The target was a deazaflavin-dependent oxidoreductase (nitroreductase family) from Actinomycetes.

Target sequence: MPMPRAFRSLSRVLNPVVRPLAGRLPPLALVHHTGRRTGRAYSTPVMAFPTGAGWVIALAYGSDVQWLRNAEHAGGADLTRAGRRHRAAALRRVPAAEAAGLLPAWARAVMRLADVRDYLVLTPA

Starting binder sequence: QSERERKRESIRDLRGFIIILFLIVKALADDDDGDDEEVKQIIRAILILSRIFERLLIRLIRSQ

In silico complex, binder last:
Amino acid sequence: MPMPRAFRSLSRVLNPVVRPLAGRLPPLALVHHTGRRTGRAYSTPVMAFPTGAGWVIALAYGSDVQWLRNAEHAGGADLTRAGRRHRAAALRRVPAAEAAGLLPAWARAVMRLADVRDYLVLTPA
Amino acid sequence: QSERERKRESIRDLRGFIIILFLIVKALADDDDGDDEEVKQIIRAILILSRIFERLLIRLIRSQ
């Protein structure tokens, strides 16, 4: 049953819960990016899971794409995870099948349940 | 060695995810819209999922 209305309700709750925790409580993280037009610094909460070489980010729907456009324009972004800020100099969009092999089994199950289809791999500088 | 470190980090991330789920449930339960039957069903689903992941977390910790 569910669930477009359920997802809107969840989003309304997620912003005030997620933002205070995002750089401090894995798997939450903050992506730091610069506005293409404004030049201002922004940070956007994401879920980031470690890989052997970097991180995989599950890409949520909607306006979250703006942070990715900013990061691609800049040729990279910084990622704060578990209280540490990392420079991610390489960003690569990957198909869901490749991302599935990079995620822990429990996270793969969560992403499949949430029907997340778009993924990004970040590699540190 | 890097595989052991990655497994330990995965356990920490699962623990964080469980905490996030509990905080979401609390926020949903405190919302004035909490009388909505769809919200109640989401809360139930999250609680069930949290129990499954807690049992997984306990197993992973014990396998250390």
């Amino acid at each position: 049953m569910p669930m477009p209305r359920a997802f809107r309700s969840l989003s309304r709750v997620l912003n005030p819960v997620v933002r205070p925790l995002a750089g401090r409580l894995p798997p939450l993280a903050l992506v730091h990016h610069t506005g293409r037009r404004t030049g201002r610094a922004y940070s956007t909460p994401v879920m980031a899971f470690p890989t052997g070489a970097g991180w995989v980010i599950a890409l949520a729907y909607g306006s979250d794409v703006q942070w990715l456009r900013n990061a691609e324009h800049a040729g990279g972004a910084d990622l704060t995870r578990a209280g540490r800020r990392h420079r991610a100099a390489a960003l690569r969009r990957v198909p869901a099948a490749e991302a599935a092999g990079l995620l822990p089994a429990w996270a793969r199950a969560v992403m499949r349940l949430a029907d997340v289809r778009d993924y990004l791999v970040l590699t540190p500088a | 060695q890097s595989e052991r470190e990655r497994k330990r980090e995965s356990i920490r991330d699962l623990r964080g995810f469980i905490i996030i789920l509990f905080l979401i449930v609390k926020a949903l339960a405190d919302d004035d819209d909490g009388d909505d039957e769809e919200v109640k069903q989401i809360i139930r689903a999250i609680l069930i999922l949290s129990r499954i992941f807690e049992r997984l977390l306990i197993r992973l910790i014990r396998s250390q």

All structures and binding outcomes described here were predicted by computation, and none was measured.

## Trial 1: E9D+D36Y

In the starting binder, which served as the first baseline, E9 lay against target P50 and formed a salt bridge with target R81, while loop residue D36 paired with target R5. With E9D+D36Y, predicted binding dropped sharply, and no reliable complex emerged. Aspartate has a shorter reach than glutamate and tyrosine is uncharged, so weaker charge pairing may have contributed.

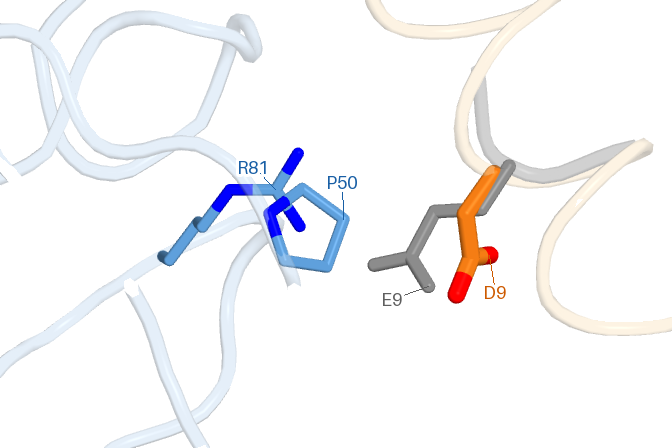
E9D near target P50 and R81, with the old side chain in gray, the new one in orange and target residues in blue. Only one of the repeated predictions is pictured each time, with dashes for its possible hydrogen bonds; the description keeps to bonds found in a majority of the models.

## Trial 2: R6Q+L49F

Binder R6, in the first helix, grazed target T51 and G52, and L49, in the second, grazed target L113. R6Q+L49F presumably made the binder far inferior to the baseline, leaving its placement uncertain. Such light original contacts did not explain the loss.

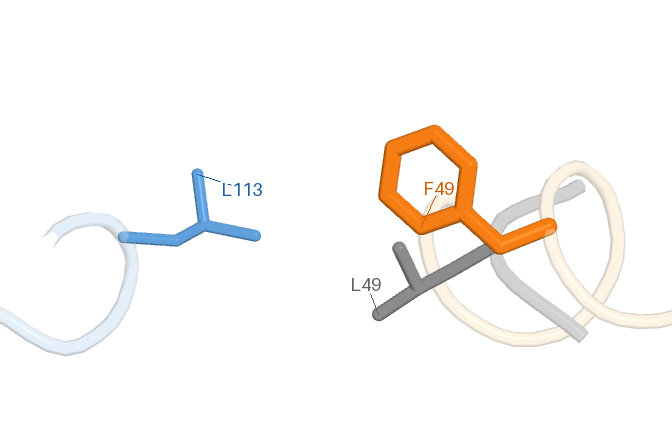
L49F beside target L113, overlaid on the baseline pose.

## Trial 3: E9P+I20M

This trial changed binder E9, the partner of target P50 and R81, and I20, which rested against target L25 and L28. Carrying E9P+I20M, the binder was expected to bind much less strongly, and it had no dependable pose. Proline may have distorted the first helix, or flexible methionine may have fitted the leucines poorly.

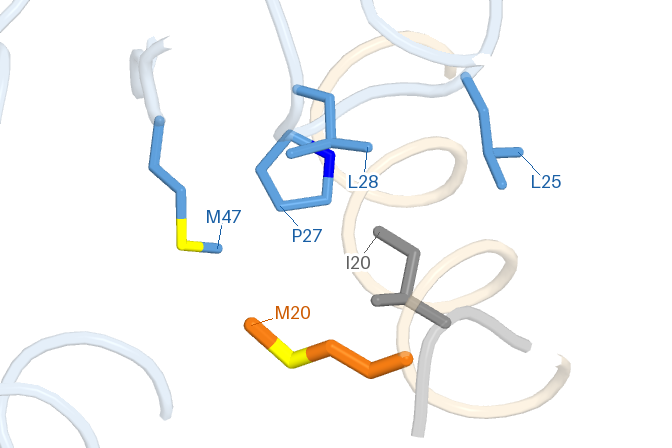
I20M among target L25, P27, L28 and M47, overlaid on the baseline pose.

## Trial 4: E9G+E38D

Binder E9, next to target P50 and R81, became glycine, and E38, which brushed target R5 and A6, was shortened. The sequence containing E9G+E38D bound far more loosely in the prediction, with no settled arrangement. Glycine removes the side chain and tends to destabilize helices, although its effect could not be separated from that of E38D.

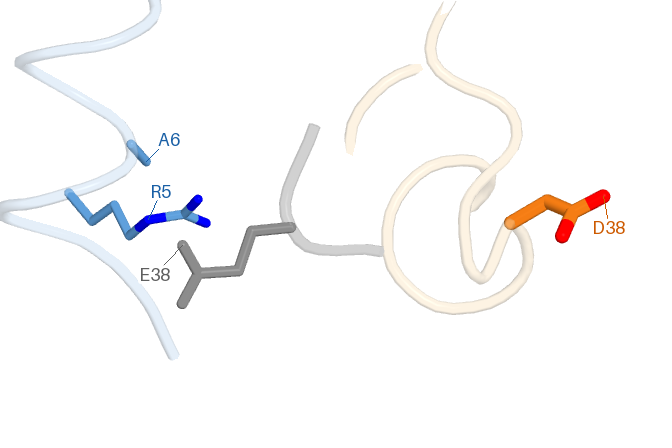
E38D near target R5 and A6, overlaid on the baseline pose.

## Trial 5: F17M+D31N

Binder F17 sat among target P27, M47, W106 and V110, and loop residue D31 formed a salt bridge with target R12. Against the baseline, F17M+D31N ranked much lower for predicted binding and could not be placed reliably. Losing either an aromatic ring in a hydrophobic pocket or a charge opposite arginine could have been responsible.

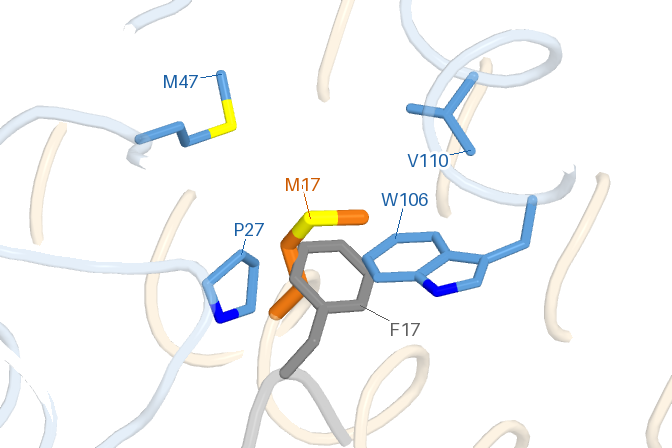
F17M among target P27, M47, W106 and V110.

## Trial 6: E9Y+F53L

Tyrosine replaced binder E9 beside target P50 and R81, and leucine replaced F53, which leaned on target W106 and V110. Given E9Y+F53L, computed binding fell steeply, and the pose became uncertain. A charge and a ring left the interface together, but the trial did not reveal whether either loss mattered alone.

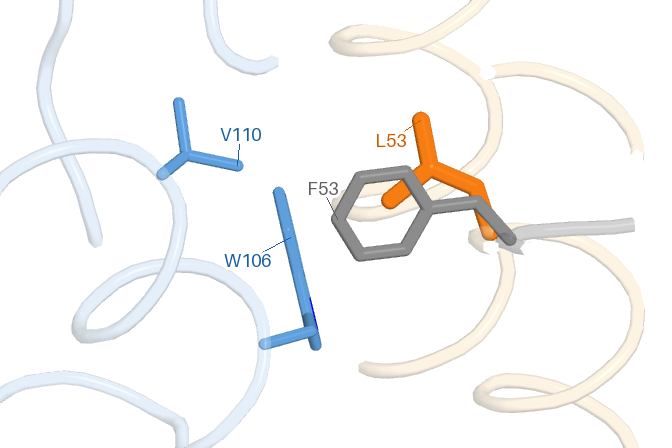
F53L near target W106 and V110, overlaid on the baseline pose.

## Trial 7: E38D+L49D

Both positions lay in the binder's second helix, E38 just reaching target R5 and A6, and L49 just reaching target L113. In the model, E38D+L49D left the binder far inferior to the baseline, without a credible complex. A carboxylate at position 49 was probably costly to bury near leucine, though E38D may also have contributed.

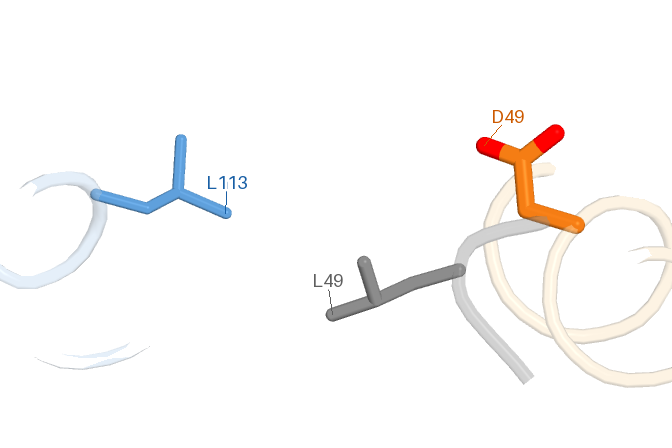
L49D beside target L113, overlaid on the baseline pose.

## Trial 8: E9N+A27L

Binder E9 contacted target P50 and R81, while the small A27, farther along the same helix, fitted against target V13. With E9N+A27L, the binder was predicted to bind much less strongly, in no well-defined position. Leucine may have been too large for the close approach to the target's helix, but E9N was not ruled out.

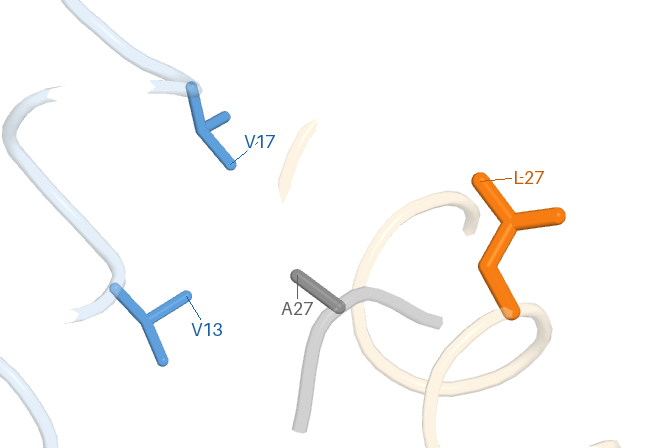
A27L near target V13 and V17, overlaid on the baseline pose.

## Trial 9: F17W+F53L

Binder F17 and F53 both pressed on target W106 and V110, and F17 also met target P27 and M47. The F17W+F53L sequence was modelled as binding far more loosely, and no trustworthy pose was found. Tryptophan is aromatic like phenylalanine, but its larger ring system may not have fitted the pocket.

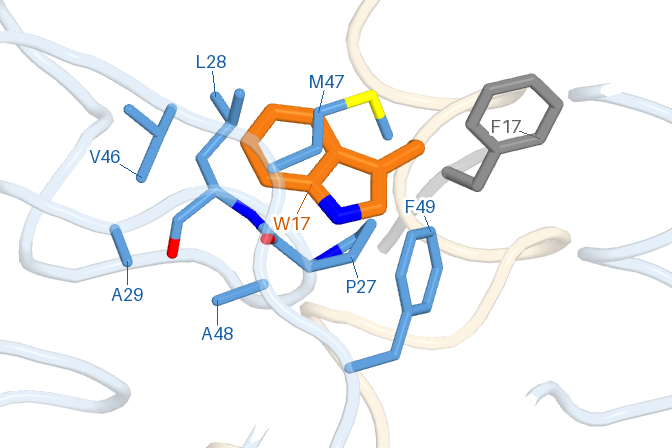
F17W near target P27, L28, M47 and F49, overlaid on the baseline pose.

## Trial 10: Q1M+S10A

The binder's terminal Q1 had no consistent target contact, while S10 touched target P104 and hydrogen-bonded to target W106. Compared with the baseline, Q1M+S10A ranked much higher for predicted binding and became the new baseline.

M1 settled against target P50. A10 kept the P104 contact and made a backbone hydrogen bond to W106, so that link needed no hydroxyl. Binder D33 gained a salt bridge with target R5, and F53 lost its packing on W106. Added nonpolar contact and alanine's preference for helices were both plausible causes.

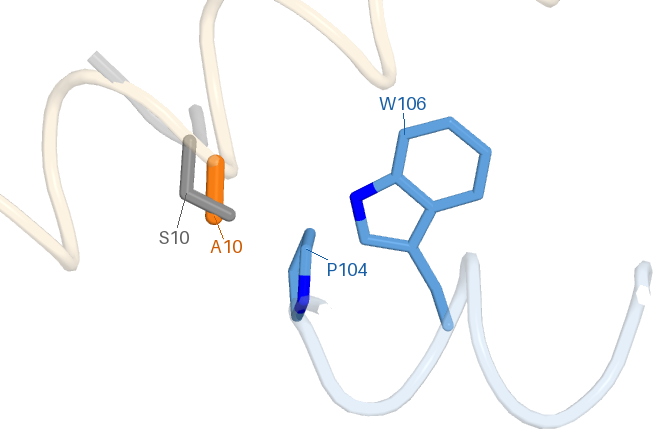
S10A beside target P104 and W106.

## Trial 11: F22R+I42M

Binder F22 made no lasting contact with the target, and I42 rested on target A6. With F22R+I42M, predicted binding rose, and both mutations were carried forward.

R22 remained clear of the target, whereas M42 reached target A6, F7 and L10. Binder M1, R12 and E38 gained contacts with target G52, P26 and R5, respectively, while the bridge between binder D33 and target R5 disappeared. Long, unbranched methionine probably covered the target's first helix better, although an indirect benefit from F22R remained possible.

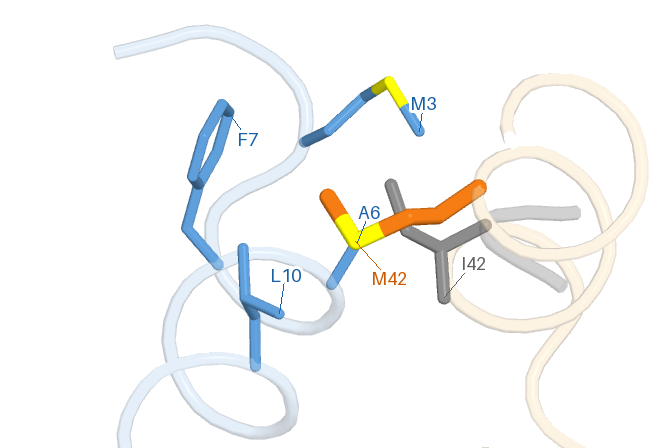
I42M among target M3, A6, F7 and L10.

## Trial 12: L14Y+G16L+F17Q+D33S

Binder L14 lay on target W106, G16 skimmed target L25, P26 and P27, F17 filled the neighboring pocket, and D33 paired with target R12. Together, the mutations presumably made the binder far inferior to the baseline, and its position was unresolved. Polar glutamine in a hydrophobic pocket was a likely cause, but added bulk and a lost charge offered other explanations.

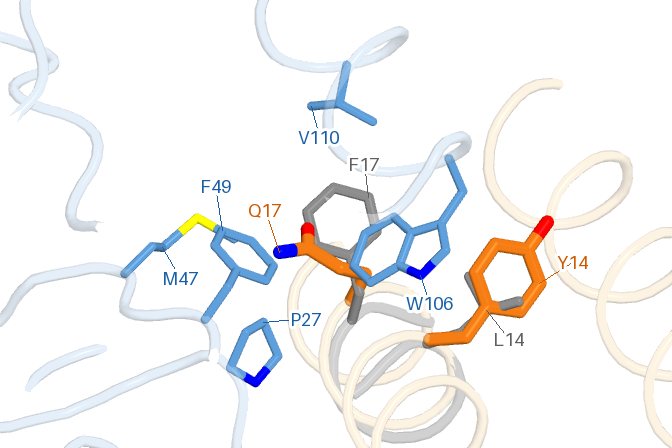
F17Q and L14Y near target P27, M47, W106 and V110, overlaid on the baseline pose.

## Trial 13: E9Y+L56H

Binder E9 still contacted target P50 and R81, and L56 lightly touched target W106. With E9Y+L56H, the binder was expected to bind about as strongly as before, and the baseline was kept.

Y9 held on to P50 without the salt bridge, and H56 still only grazed W106. Binder M1 and R12 lost their packing on target P50 and P26. The E9 bridge thus appeared dispensable in this background, perhaps because binder D13 also paired with R81.

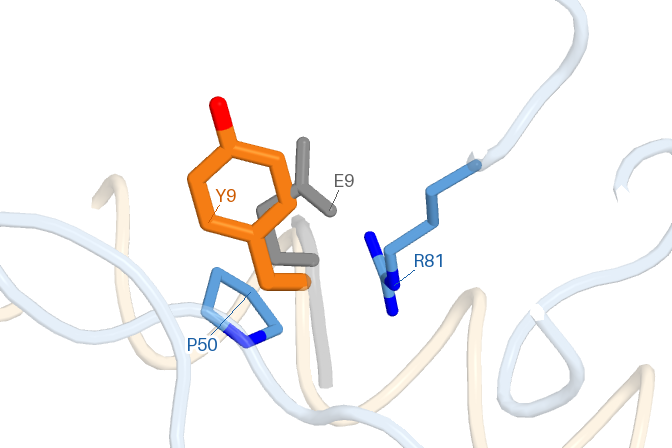
E9Y beside target P50 and R81.

## Trial 14: L14G+D36S

Binder L14 packed against target W106, and D36 lay along target R5 in a salt bridge. The sequence containing L14G+D36S was predicted to bind more loosely and was set aside.

G14 and S36 kept only faint contact with those partners. Binder D33 and L49 gained packing on target R5 and L113, while binder R12 left target P26. The lost salt bridge was a plausible cause, although neither mutation was tested alone.

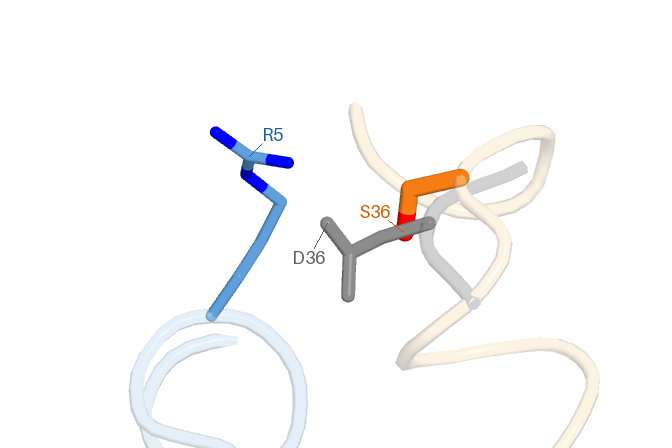
D36S beside target R5.

## Trial 15: D13H+I19F+L28Q+D31W

Binder D13 contacted target P27 and R81, and I19 touched target L25. Binder L28 met target S9 and V13, and D31 met target R12 and V13. Against the baseline, the variant ranked far lower for computed binding and gave no convincing complex. Removing acidic partners of arginines while making a hydrophobic contact polar probably disturbed several parts of the interface at once.

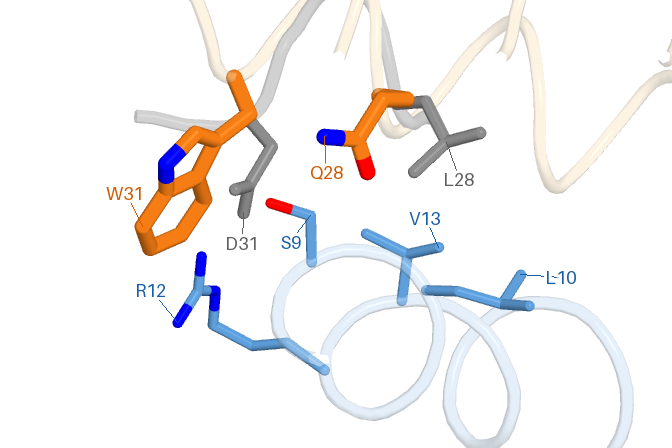
D31W and L28Q near target S9, L10, R12 and V13, overlaid on the baseline pose.

## Trial 16: F17T+D31E+Q41M+F53I

Binder F17 occupied its pocket, D31 engaged target R12 and V13, Q41 brushed target M3, and F53 rested on target V110. Given these mutations, predicted binding dropped greatly, with no reliable pose. Threonine was probably too small and polar to replace F17, though the other changes, including the longer acid at position 31, could have contributed.

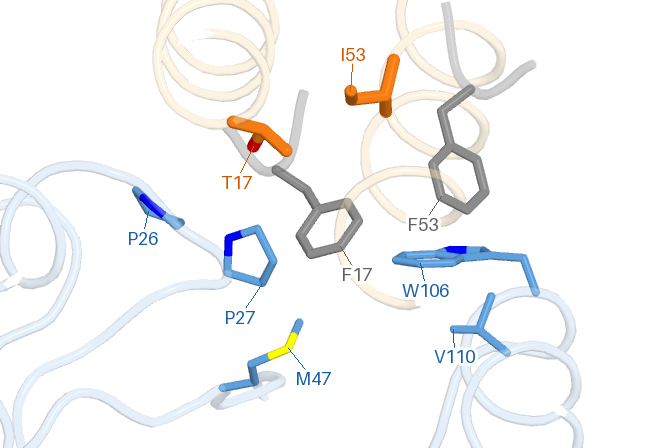
F17T and F53I near target P27, M47, W106 and V110.

## Trial 17: V39I+F53L

Binder V39 lay at the edge of contact with target R5, A6 and S9, while F53 touched target V110. V39I+F53L presumably left the binder on par with the baseline, which stayed unchanged.

I39 packed against S9, L53 preserved the V110 contact, and binder D33 lost its bridge to target R12. Position 53 apparently needed no ring here, which pointed toward F17W as the problem in trial 9, although the background had since changed.

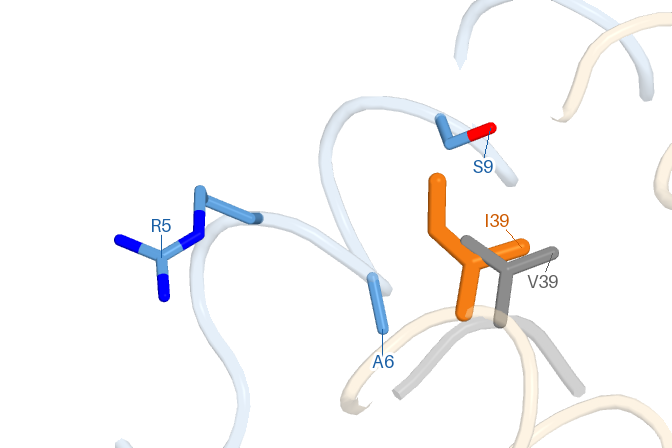
V39I near target R5, A6 and S9.

## Trial 18: F17Y+M42F

Binder F17 nestled among target P27, M47, W106 and V110, and M42 spanned target A6, F7 and L10. With F17Y+M42F, the binder was predicted to bind much less strongly, and its placement was doubtful. Tyrosine may have buried an unpaired hydroxyl, or a rigid ring may have failed to follow the surface that methionine covered.

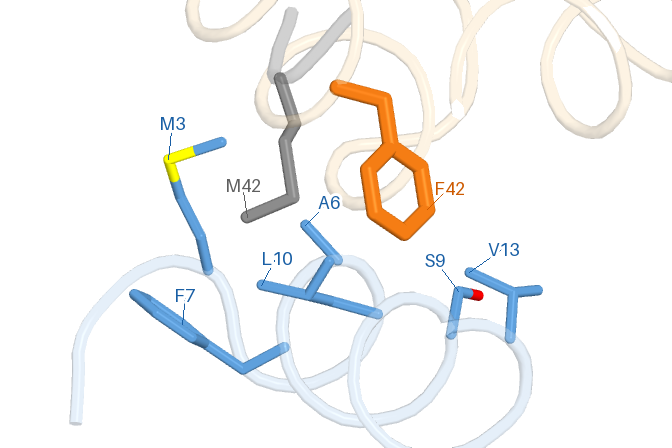
M42F near target M3, A6, F7 and L10, overlaid on the baseline pose.

## Trial 19: L14G+I48K+I52V+F53A

Binder L14 and F53 rested on target W106 and V110, respectively, while I48 and I52 had no persistent target contact. The sequence containing these mutations bound more tightly in the prediction and became the baseline.

G14, V52 and A53 only skimmed the target, but K48 packed on target L113, presumably through its hydrocarbon stem. Binder I24, M42 and L49 gained contacts with target V17, M3 and V110, respectively, and M1 left target G52. Smaller side chains may have let the helices settle closer to the target. The presence of L14G here also made D36S the likelier liability in trial 14.

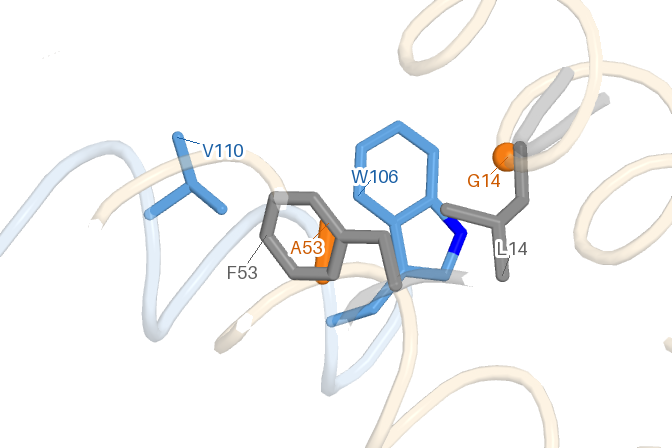
F53A and L14G near target W106 and V110.

## What the predictions favored

The best design came from trial 19 and carried Q1M+S10A+L14G+F22R+I42M+I48K+I52V+F53A. It had a confidently modelled interface and far better predicted binding than the starting binder.

Final binder sequence: MSERERKREAIRDGRGFIIILRLIVKALADDDDGDDEEVKQMIRAILKLSRVAERLLIRLIRSQ

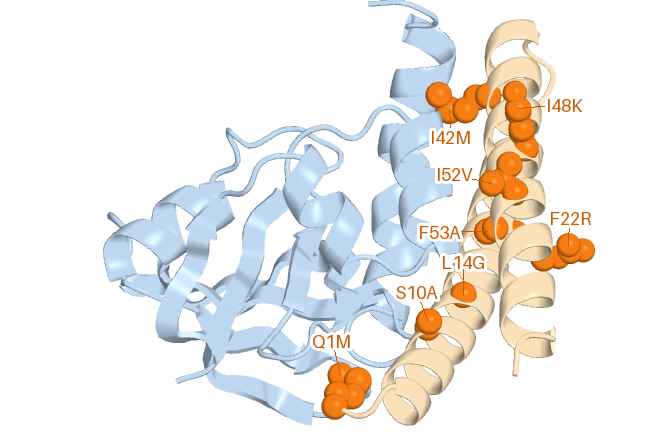
The final complex, with the target in pale blue, the binder in pale orange and side chains that differ from the start as orange spheres.

The predictions favored a hydrophobic interface built around binder F17, among target P27, M47, W106 and V110. Every variant that replaced it fared far worse, although each carried other mutations. Aliphatic binder residues extended this surface: I19 and I20 around target L25, I24, A27 and L28 along the target's L10 to V17 stretch, and L49 against target V110, L113 and A114. Flexible methionine suited binder position 42, and alanine suited position 10 beside target P104.

Acidic residues complemented the target's arginines, with binder D13 and E9 facing R81, D31 and D33 facing R12, and D36 facing R5. Of these, E9 could give way to tyrosine in a later baseline. Large side chains were not required at binder positions 14 and 53.

With the caution that mutations were always tested in combination, the predictions argued against replacing F17, altering D31 or D36, adding bulk at position 27, placing a ring at 42, or putting a ring or a charge at 49.